A nanobody against a plant BAH domain

The nanobody in this study covered a surface of strands and loops on a BAH domain-containing protein from Asteroideae, where nonpolar side chains lay among lysines, arginines and exposed backbone. All structures and binding effects described here were computed, and experiments might tell a different story.

Target sequence: MPNELHHARSIPDDVPHLVKVAKPIGDVVKISREGTHQKNHYNAFDFDGSTYELGDTVLLAPYSQGKMVKPYVAMIKDITETDNKGIVLNTQWFYRPEDATPRNGKNMEPIGARELFYSFHMDEVPAETIIHKCIVHFVSAQNHIPARKEYPGFIVRKVYDPHSKRLFKLTNNGFLHYMQQEIDLLVRKTMCSLGIIPNNKSRDDAVDQEDQSSRSRNE

Starting nanobody: QVQLQESGGGLVQAGGSLRLSCAVSGSISGIVIMDWYRQAPGKQRELVASLLLSGFTKYADSVKGRFTITRDNAKNTVYLQMNSLKPEDTAVYYCHALNFYDIYLGLVDQYWGQGTQVTVSS

Folding the sequences together gives this model.
Amino acid sequence: MPNELHHARSIPDDVPHLVKVAKPIGDVVKISREGTHQKNHYNAFDFDGSTYELGDTVLLAPYSQGKMVKPYVAMIKDITETDNKGIVLNTQWFYRPEDATPRNGKNMEPIGARELFYSFHMDEVPAETIIHKCIVHFVSAQNHIPARKEYPGFIVRKVYDPHSKRLFKLTNNGFLHYMQQEIDLLVRKTMCSLGIIPNNKSRDDAVDQEDQSSRSRNE
Amino acid sequence: QVQLQESGGGLVQAGGSLRLSCAVSGSISGIVIMDWYRQAPGKQRELVASLLLSGFTKYADSVKGRFTITRDNAKNTVYLQMNSLKPEDTAVYYCHALNFYDIYLGLVDQYWGQGTQVTVSS
Repeated sequence: MPNELHHARSIPDDVPHLVKVAKPIGDVVKISREGTHQKNHYNAFDFDGSTYELGDTVLLAPYSQGKMVKPYVAMIKDITETDNKGIVLNTQWFYRPEDATPRNGKNMEPIGARELFYSFHMDEVPAETIIHKCIVHFVSAQNHIPARKEYPGFIVRKVYDPHSKRLFKLTNNGFLHYMQQEIDLLVRKTMCSLGIIPNNKSRDDAVDQEDQSSRSRNE
Repeated sequence: QVQLQESGGGLVQAGGSLRLSCAVSGSISGIVIMDWYRQAPGKQRELVASLLLSGFTKYADSVKGRFTITRDNAKNTVYLQMNSLKPEDTAVYYCHALNFYDIYLGLVDQYWGQGTQVTVSS
């Protein structure tokens, strides 16, 4: 609202909005600098009645051209606030198959309406662009796709590189080691959530074994 | 299930103002985003302004500072206040809504109004 009440009555654009604001949870866990600005990093935030954490997958308000308007899907990779100007998320994006134009797509069978492609494309968005949490299952080729009724959510079996416009399996000898380790962890988290493996000490043993096998199978 | 009806378009001189309205009816409880799009002849339909259920707003760069999207929940109406209009703003303006029918898969229905013509003369 303007400071002058008389002007507010005559201006049609003074109708107030109720705006929900993302607020960090917990202490600052890391401080970094970008130019002259200090960034505070957090592990979690509250927004619109929900708590969000690093690694959560979310639906984001789209910035579409044309008539096809669908929410974006992204994973929260970093939660920051610069100079108390609100929470900004660094997000890692998923591609819907219809939004990707892979050059090798004919060699990669689609899995239907639940499919997303993972990517290493990162972008920053205000936390307030979140519409809702969502569920994304990382299901390697060796595992069956879980039944939608018992385990709802999206299915990822492929990685899309928007620069080369190529699709890759979740195991690929061309990925940098940290990228492959991240994907392997996401697959393991899915297997745990689906009850395929336990979520305790034996997961660590299984990951070591699978890392050797999976990474050597690059065709 | 969701009906959108635009009004308020017309002819205006450059520098002038218009206020577009979009009346929303039907099964509106699942709507998470209300938008205004526009389409000039021979051009692709483009986002102008977006209003999320949380109150967050987005604007195309070409209209920032000139256009304002608002909502009146009592009237189930979304507005686009357009100030400092330019001939480049000439287009058919469409109201648009996103409604979830399967949140787990991010599946949405989208609804479009019929459009209202805005013509800005120089």

Numbering runs sequentially along each chain, without an antibody scheme, and residues belong to the nanobody unless marked as the target's. At the start, the binding loop CDR1 touched target Ala61 and Ile131, CDR2 lay against target Pro126, Glu128 and Thr129, and CDR3 stretched from target Val69 to target Arg148 and Phe154. Each variant was made from the best design so far and compared with it.

1. The first swap was Tyr104 to Glu in CDR3, where the aromatic ring had rested against target Ile135 and Pro152. Predicted affinity increased, and the swap was kept. Glu104 formed a salt bridge with target Arg148, and the nanobody shifted so that the backbone of Leu105 and Gly106 hydrogen-bonded to target Arg96. An acid probably suited this basic patch well enough to outweigh contacts lost elsewhere.

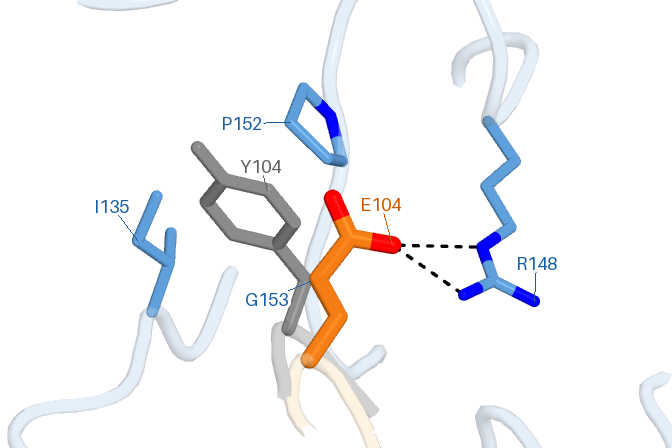
Tyr104 to Glu, with the old side chain gray, the new one orange, and target Ile135, Arg148, Pro152 and Gly153 blue. Dashes in these pictures mark polar contacts in a single prediction; the discussion ignores those that don't recur across predictions.

2. This variant combined Ile33 to Leu, Gly55 to Asp, Leu98 to Tyr and Leu107 to Ala. Ile33 had touched target Ala61 and, like Leu98, target Pro62; Gly55 had grazed target Val19, and Leu107 had met target Lys70. Predicted affinity decreased sharply. The nanobody could not be placed reliably, so contacts offered no explanation and no single swap could be blamed.

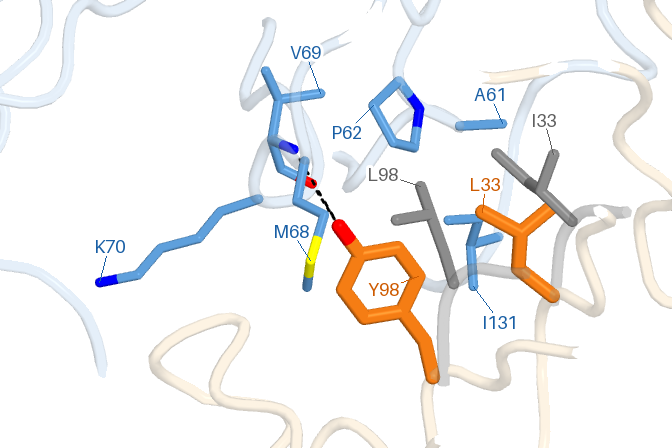
Leu98 to Tyr and Ile33 to Leu, with target Ala61, Pro62, Val69 and Ile131.

3. Leu98 to Ile, Glu104 to Gly, Leu105 to Asn and Gln110 to Met came together in CDR3. The old residues had contacted target Pro62, Arg148, Phe154 and, faintly, Val69, respectively. The set was predicted to be very harmful. The nanobody moved, and although Met110 reached target Lys70, the salt bridge from position 104 and the bonds to target Arg96 disappeared. Those losses plausibly mattered, but the swaps' effects could not be separated.

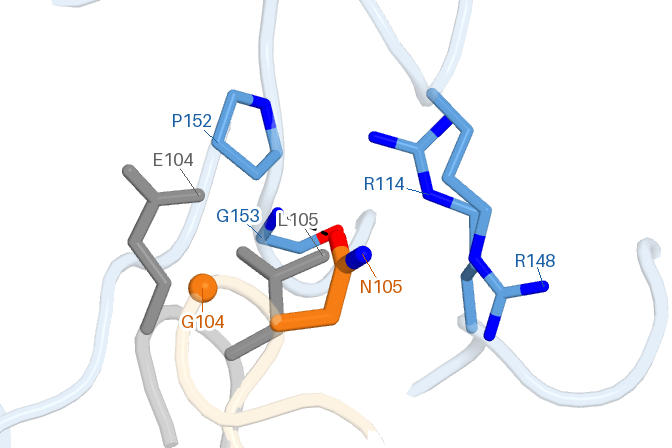
Leu105 to Asn and Glu104 to Gly near target Arg114, Arg148 and Pro152, with the old binder overlaid on the new pose.

4. Glu104 to Asp shortened the acid that paired with target Arg148 and leaned on target Pro152. Predicted affinity was essentially unchanged, and Glu104 stayed. Aspartate kept the salt bridge without the proline contact, suggesting that charge mattered more than length.

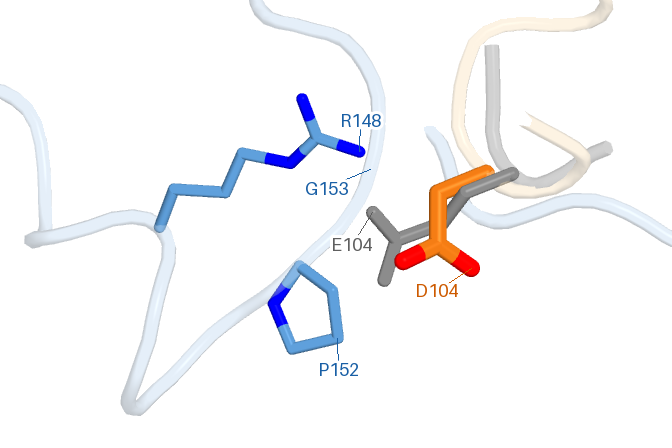
Glu104 to Asp, with target Arg148, Pro152 and Gly153.

5. Gly55 to His added a ring where CDR2 had only brushed target Val19. A large decrease in predicted affinity followed. Histidine met target Val19, Lys20 and Phe47, but the nanobody shifted, breaking the backbone hydrogen bond between Ser54 and target Lys20 and loosening Leu52 and Phe56. There was apparently too little room for a bulky residue.

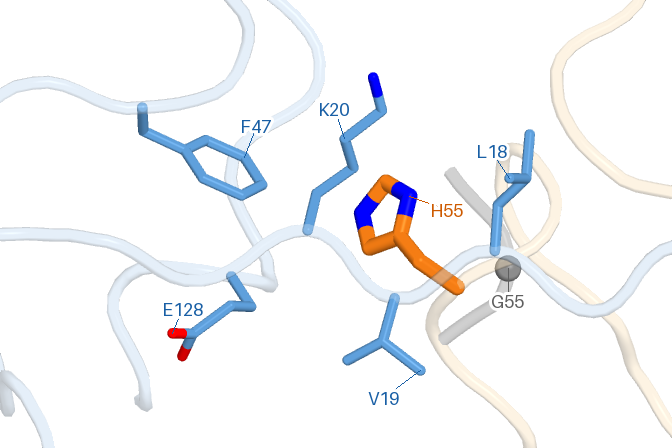
Gly55 to His beside target Val19, Lys20 and Phe47.

6. Asp102 to Gly replaced the other CDR3 acid paired with target Arg148. The swap was predicted to be severely harmful, and no dependable binding arrangement emerged. Loss of the charge, perhaps compounded by a floppier loop, was a likely cause.

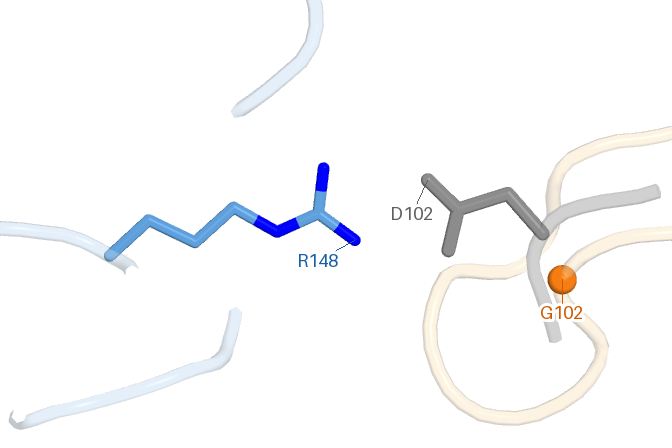
Asp102 to Gly near target Arg148, with the variant overlaid on the earlier design's pose.

7. Gly106 to Ile altered a CDR3 residue whose backbone bonded to target Arg96. Predicted affinity decreased greatly. Isoleucine lay against target Gly153 and Phe154, but the bond was gone, and Leu98, Phe100 and Ile103 all lost contacts. The branched side chain probably disturbed a loop shape that glycine allowed.

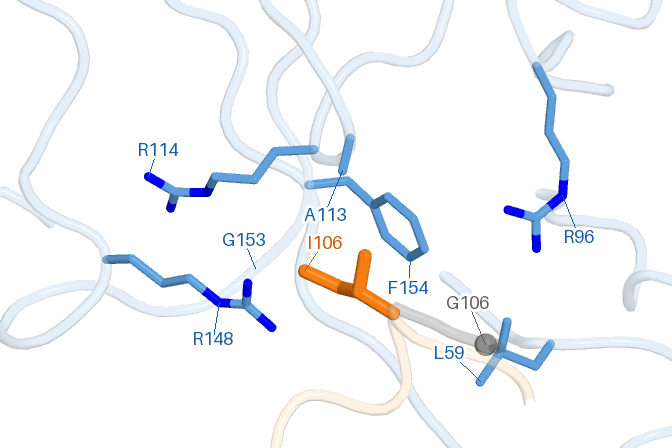
Gly106 to Ile among target Arg96, Arg114, Gly153 and Phe154.

8. Lys58 to Arg changed a CDR2 residue lying against target Tyr63. This was predicted to be helpful and was carried forward. Arginine hydrogen-bonded to the backbone of target Pro62, as lysine had in the starting design. Its longer side chain, rich in hydrogen-bond donors, may have reached that backbone more readily.

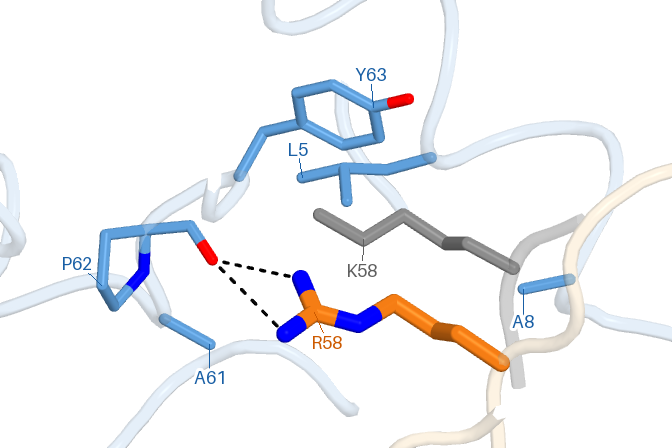
Lys58 to Arg, with target Ala61, Pro62 and Tyr63.

9. Phe56 to Tyr added a hydroxyl to the CDR2 ring covering target Pro126, Glu128 and Thr129. The swap was predicted to be harmless but brought no gain, so it was not kept. Tyrosine covered the same residues, implying that the ring did the work.

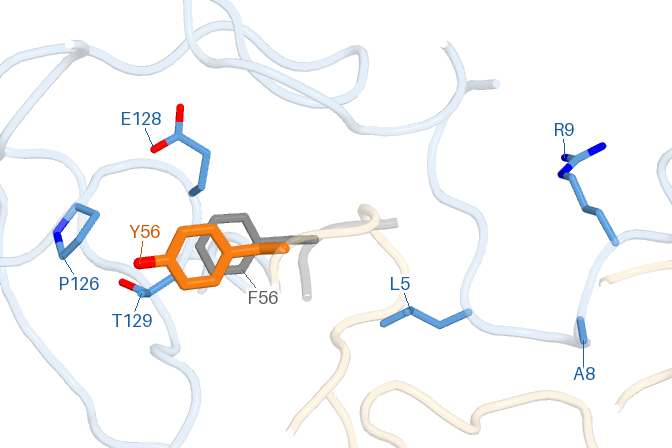
Phe56 to Tyr beside target Pro126, Glu128 and Thr129.

10. Val32 to Ile enlarged a CDR1 side chain touching target Ile131. Predicted affinity held about level, and valine remained. Isoleucine kept that contact, while a shift let Ser54 bond to the backbone of target Glu128. Either nonpolar residue seemed to fit.

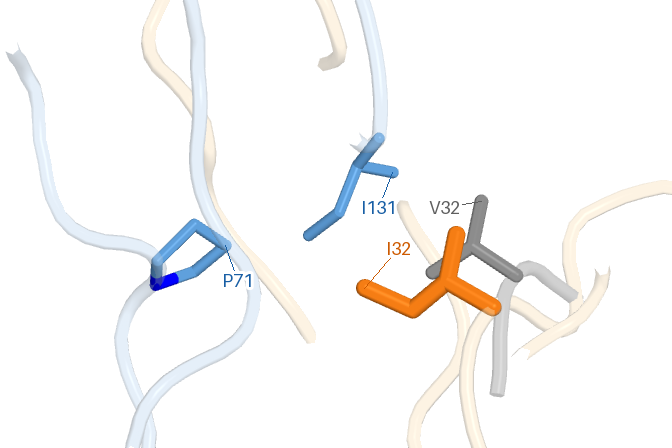
Val32 to Ile, with target Pro71 and Ile131.

11. Leu52 to Pro replaced a CDR2 side chain nestled against target Ala61 and Thr129. Predicted affinity decreased steeply. Proline made no lasting contact, Phe56 left target Thr129, and Arg58 lost its bond to target Pro62. Proline likely both removed packing and constrained the backbone supporting its neighbours.

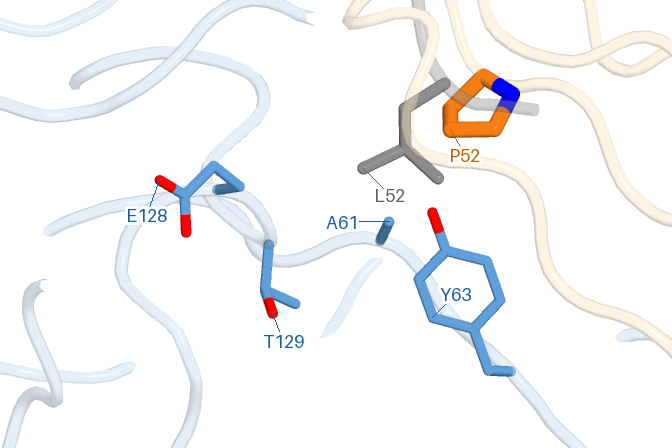
Leu52 to Pro near target Ala61, Tyr63, Glu128 and Thr129.

12. Asp102 to Ile put a nonpolar residue in place of the acid bridging to target Arg148. It was predicted to be harmful. Isoleucine scarcely reached the arginine, the nanobody shifted, and Leu105 lost its bond to target Arg96. Together with the glycine variant, this pointed to a need for negative charge here.

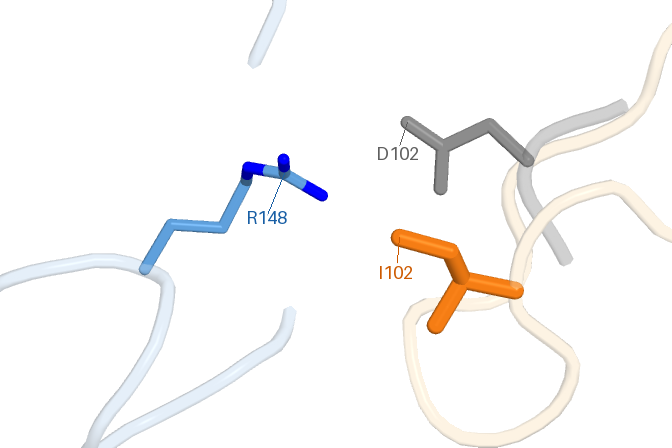
Asp102 to Ile beside target Arg148.

13. Val108 to Asp introduced a charge where CDR3 rested on target Pro71. The decrease in predicted affinity was large. Aspartate paired with target Lys70, but Glu104 lost its salt bridge to target Arg148, and Leu105 parted from target Arg96 and Arg114. The new pairing may have drawn the loop away from more valuable contacts.

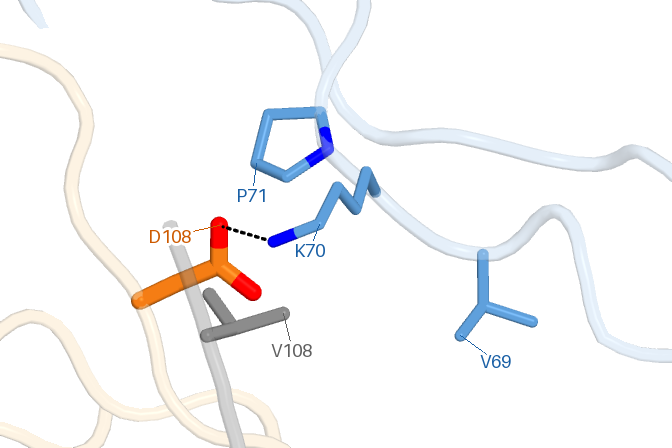
Val108 to Asp, with target Val69, Lys70 and Pro71.

14. Gln110 to Met exchanged a CDR3 amide that bonded to the backbone of target Lys67 and touched target Val69. Predicted affinity decreased. Methionine settled against target Met68 instead, and Leu98 also left target Val69. Uncovering that valine may have cost more than new hydrogen bonds from Ile103 and Glu104 returned.

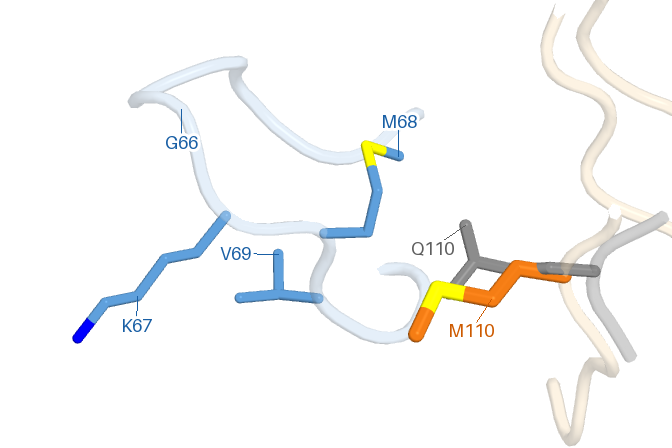
Gln110 to Met near target Gly66, Lys67, Met68 and Val69.

15. Val32 to Ile, Phe56 to Tyr, Phe100 to Leu and Gln110 to Glu were combined. Phe100, in CDR3, had touched target Leu59 and Ile131, and the others had the contacts described above. Predicted affinity increased, and all were kept. Ile32 and Tyr56 preserved their predecessors' packing, Leu100 made only glancing contact, and Glu110 stayed on target Val69 without bonding to target Lys67. Ser54 and Glu104 gained hydrogen bonds to the backbone of target Glu128 and Gly153, respectively. The swaps at 32 and 56 had each been neutral alone, so the benefit may have come from the others or from the combination.

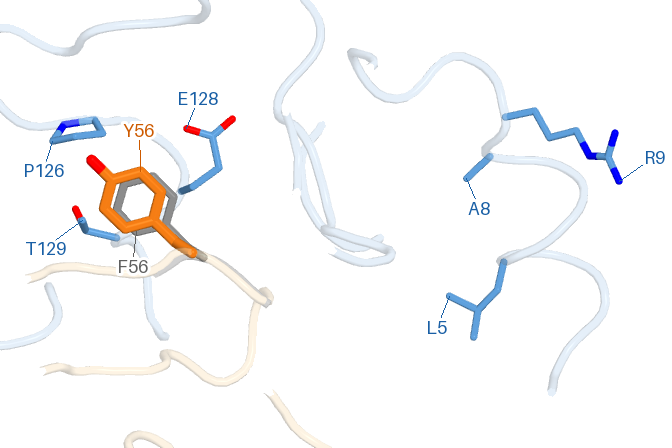
Phe56 to Tyr, with target Pro126, Glu128 and Thr129.

16. Leu98 to Ile moved the branch point of a CDR3 side chain touching target Pro62 and Val69. Predicted affinity hardly changed, and leucine was retained. Isoleucine kept only the valine contact, while framework Leu47 met target Gln65. This tolerance suggested that the swap had not been the main problem in variant 3.

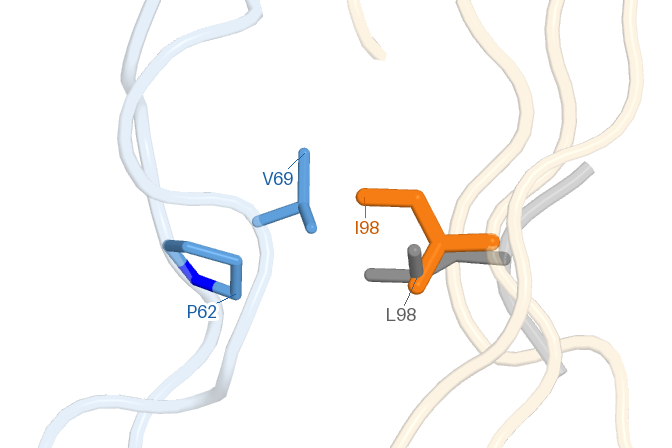
Leu98 to Ile beside target Pro62 and Val69.

The best design overall was variant 15, whose predicted affinity was far above that of the start. It carried Val32 to Ile, Phe56 to Tyr, Lys58 to Arg, Phe100 to Leu, Tyr104 to Glu and Gln110 to Glu, and its interface was modelled with confidence.

Final nanobody: QVQLQESGGGLVQAGGSLRLSCAVSGSISGIIIMDWYRQAPGKQRELVASLLLSGYTRYADSVKGRFTITRDNAKNTVYLQMNSLKPEDTAVYYCHALNLYDIELGLVDEYWGQGTQVTVSS

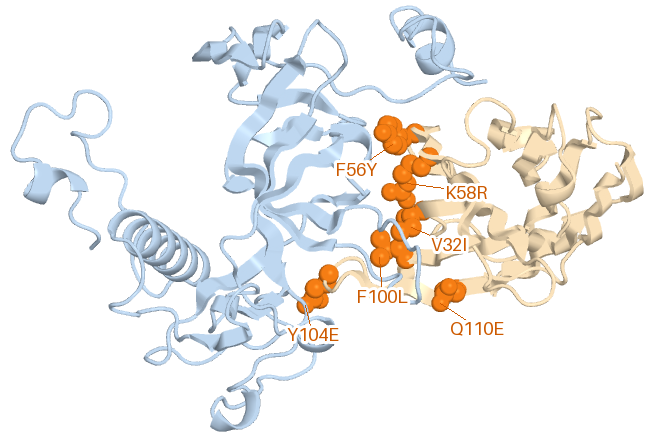
The whole final complex, with the target pale blue, the nanobody pale orange, and side chains that differ from the start as orange spheres.

Against this target, the predictions favored acids at nanobody positions 102 and 104 to engage target Arg148, with either Glu or Asp serving at 104. Beside them, they favored Leu105 and Gly106, whose backbone bonded to target Arg96. In CDR2, the preferred pattern was leucine at 52, glycine at 55, an aromatic ring at 56, and arginine at 58 reaching the backbone of target Pro62. Aliphatic residues at 32, 98 and 108 suited target Ile131, Val69 and Pro71, while position 110 accepted Gln or, in combination, Glu.

The predictions disfavored bulk at 55 or 106, proline at 52, loss of the acid at 102, aspartate at 108 and methionine at 110. A new contact, even a salt bridge, tended to be a poor trade when it displaced existing hydrogen bonds and packing.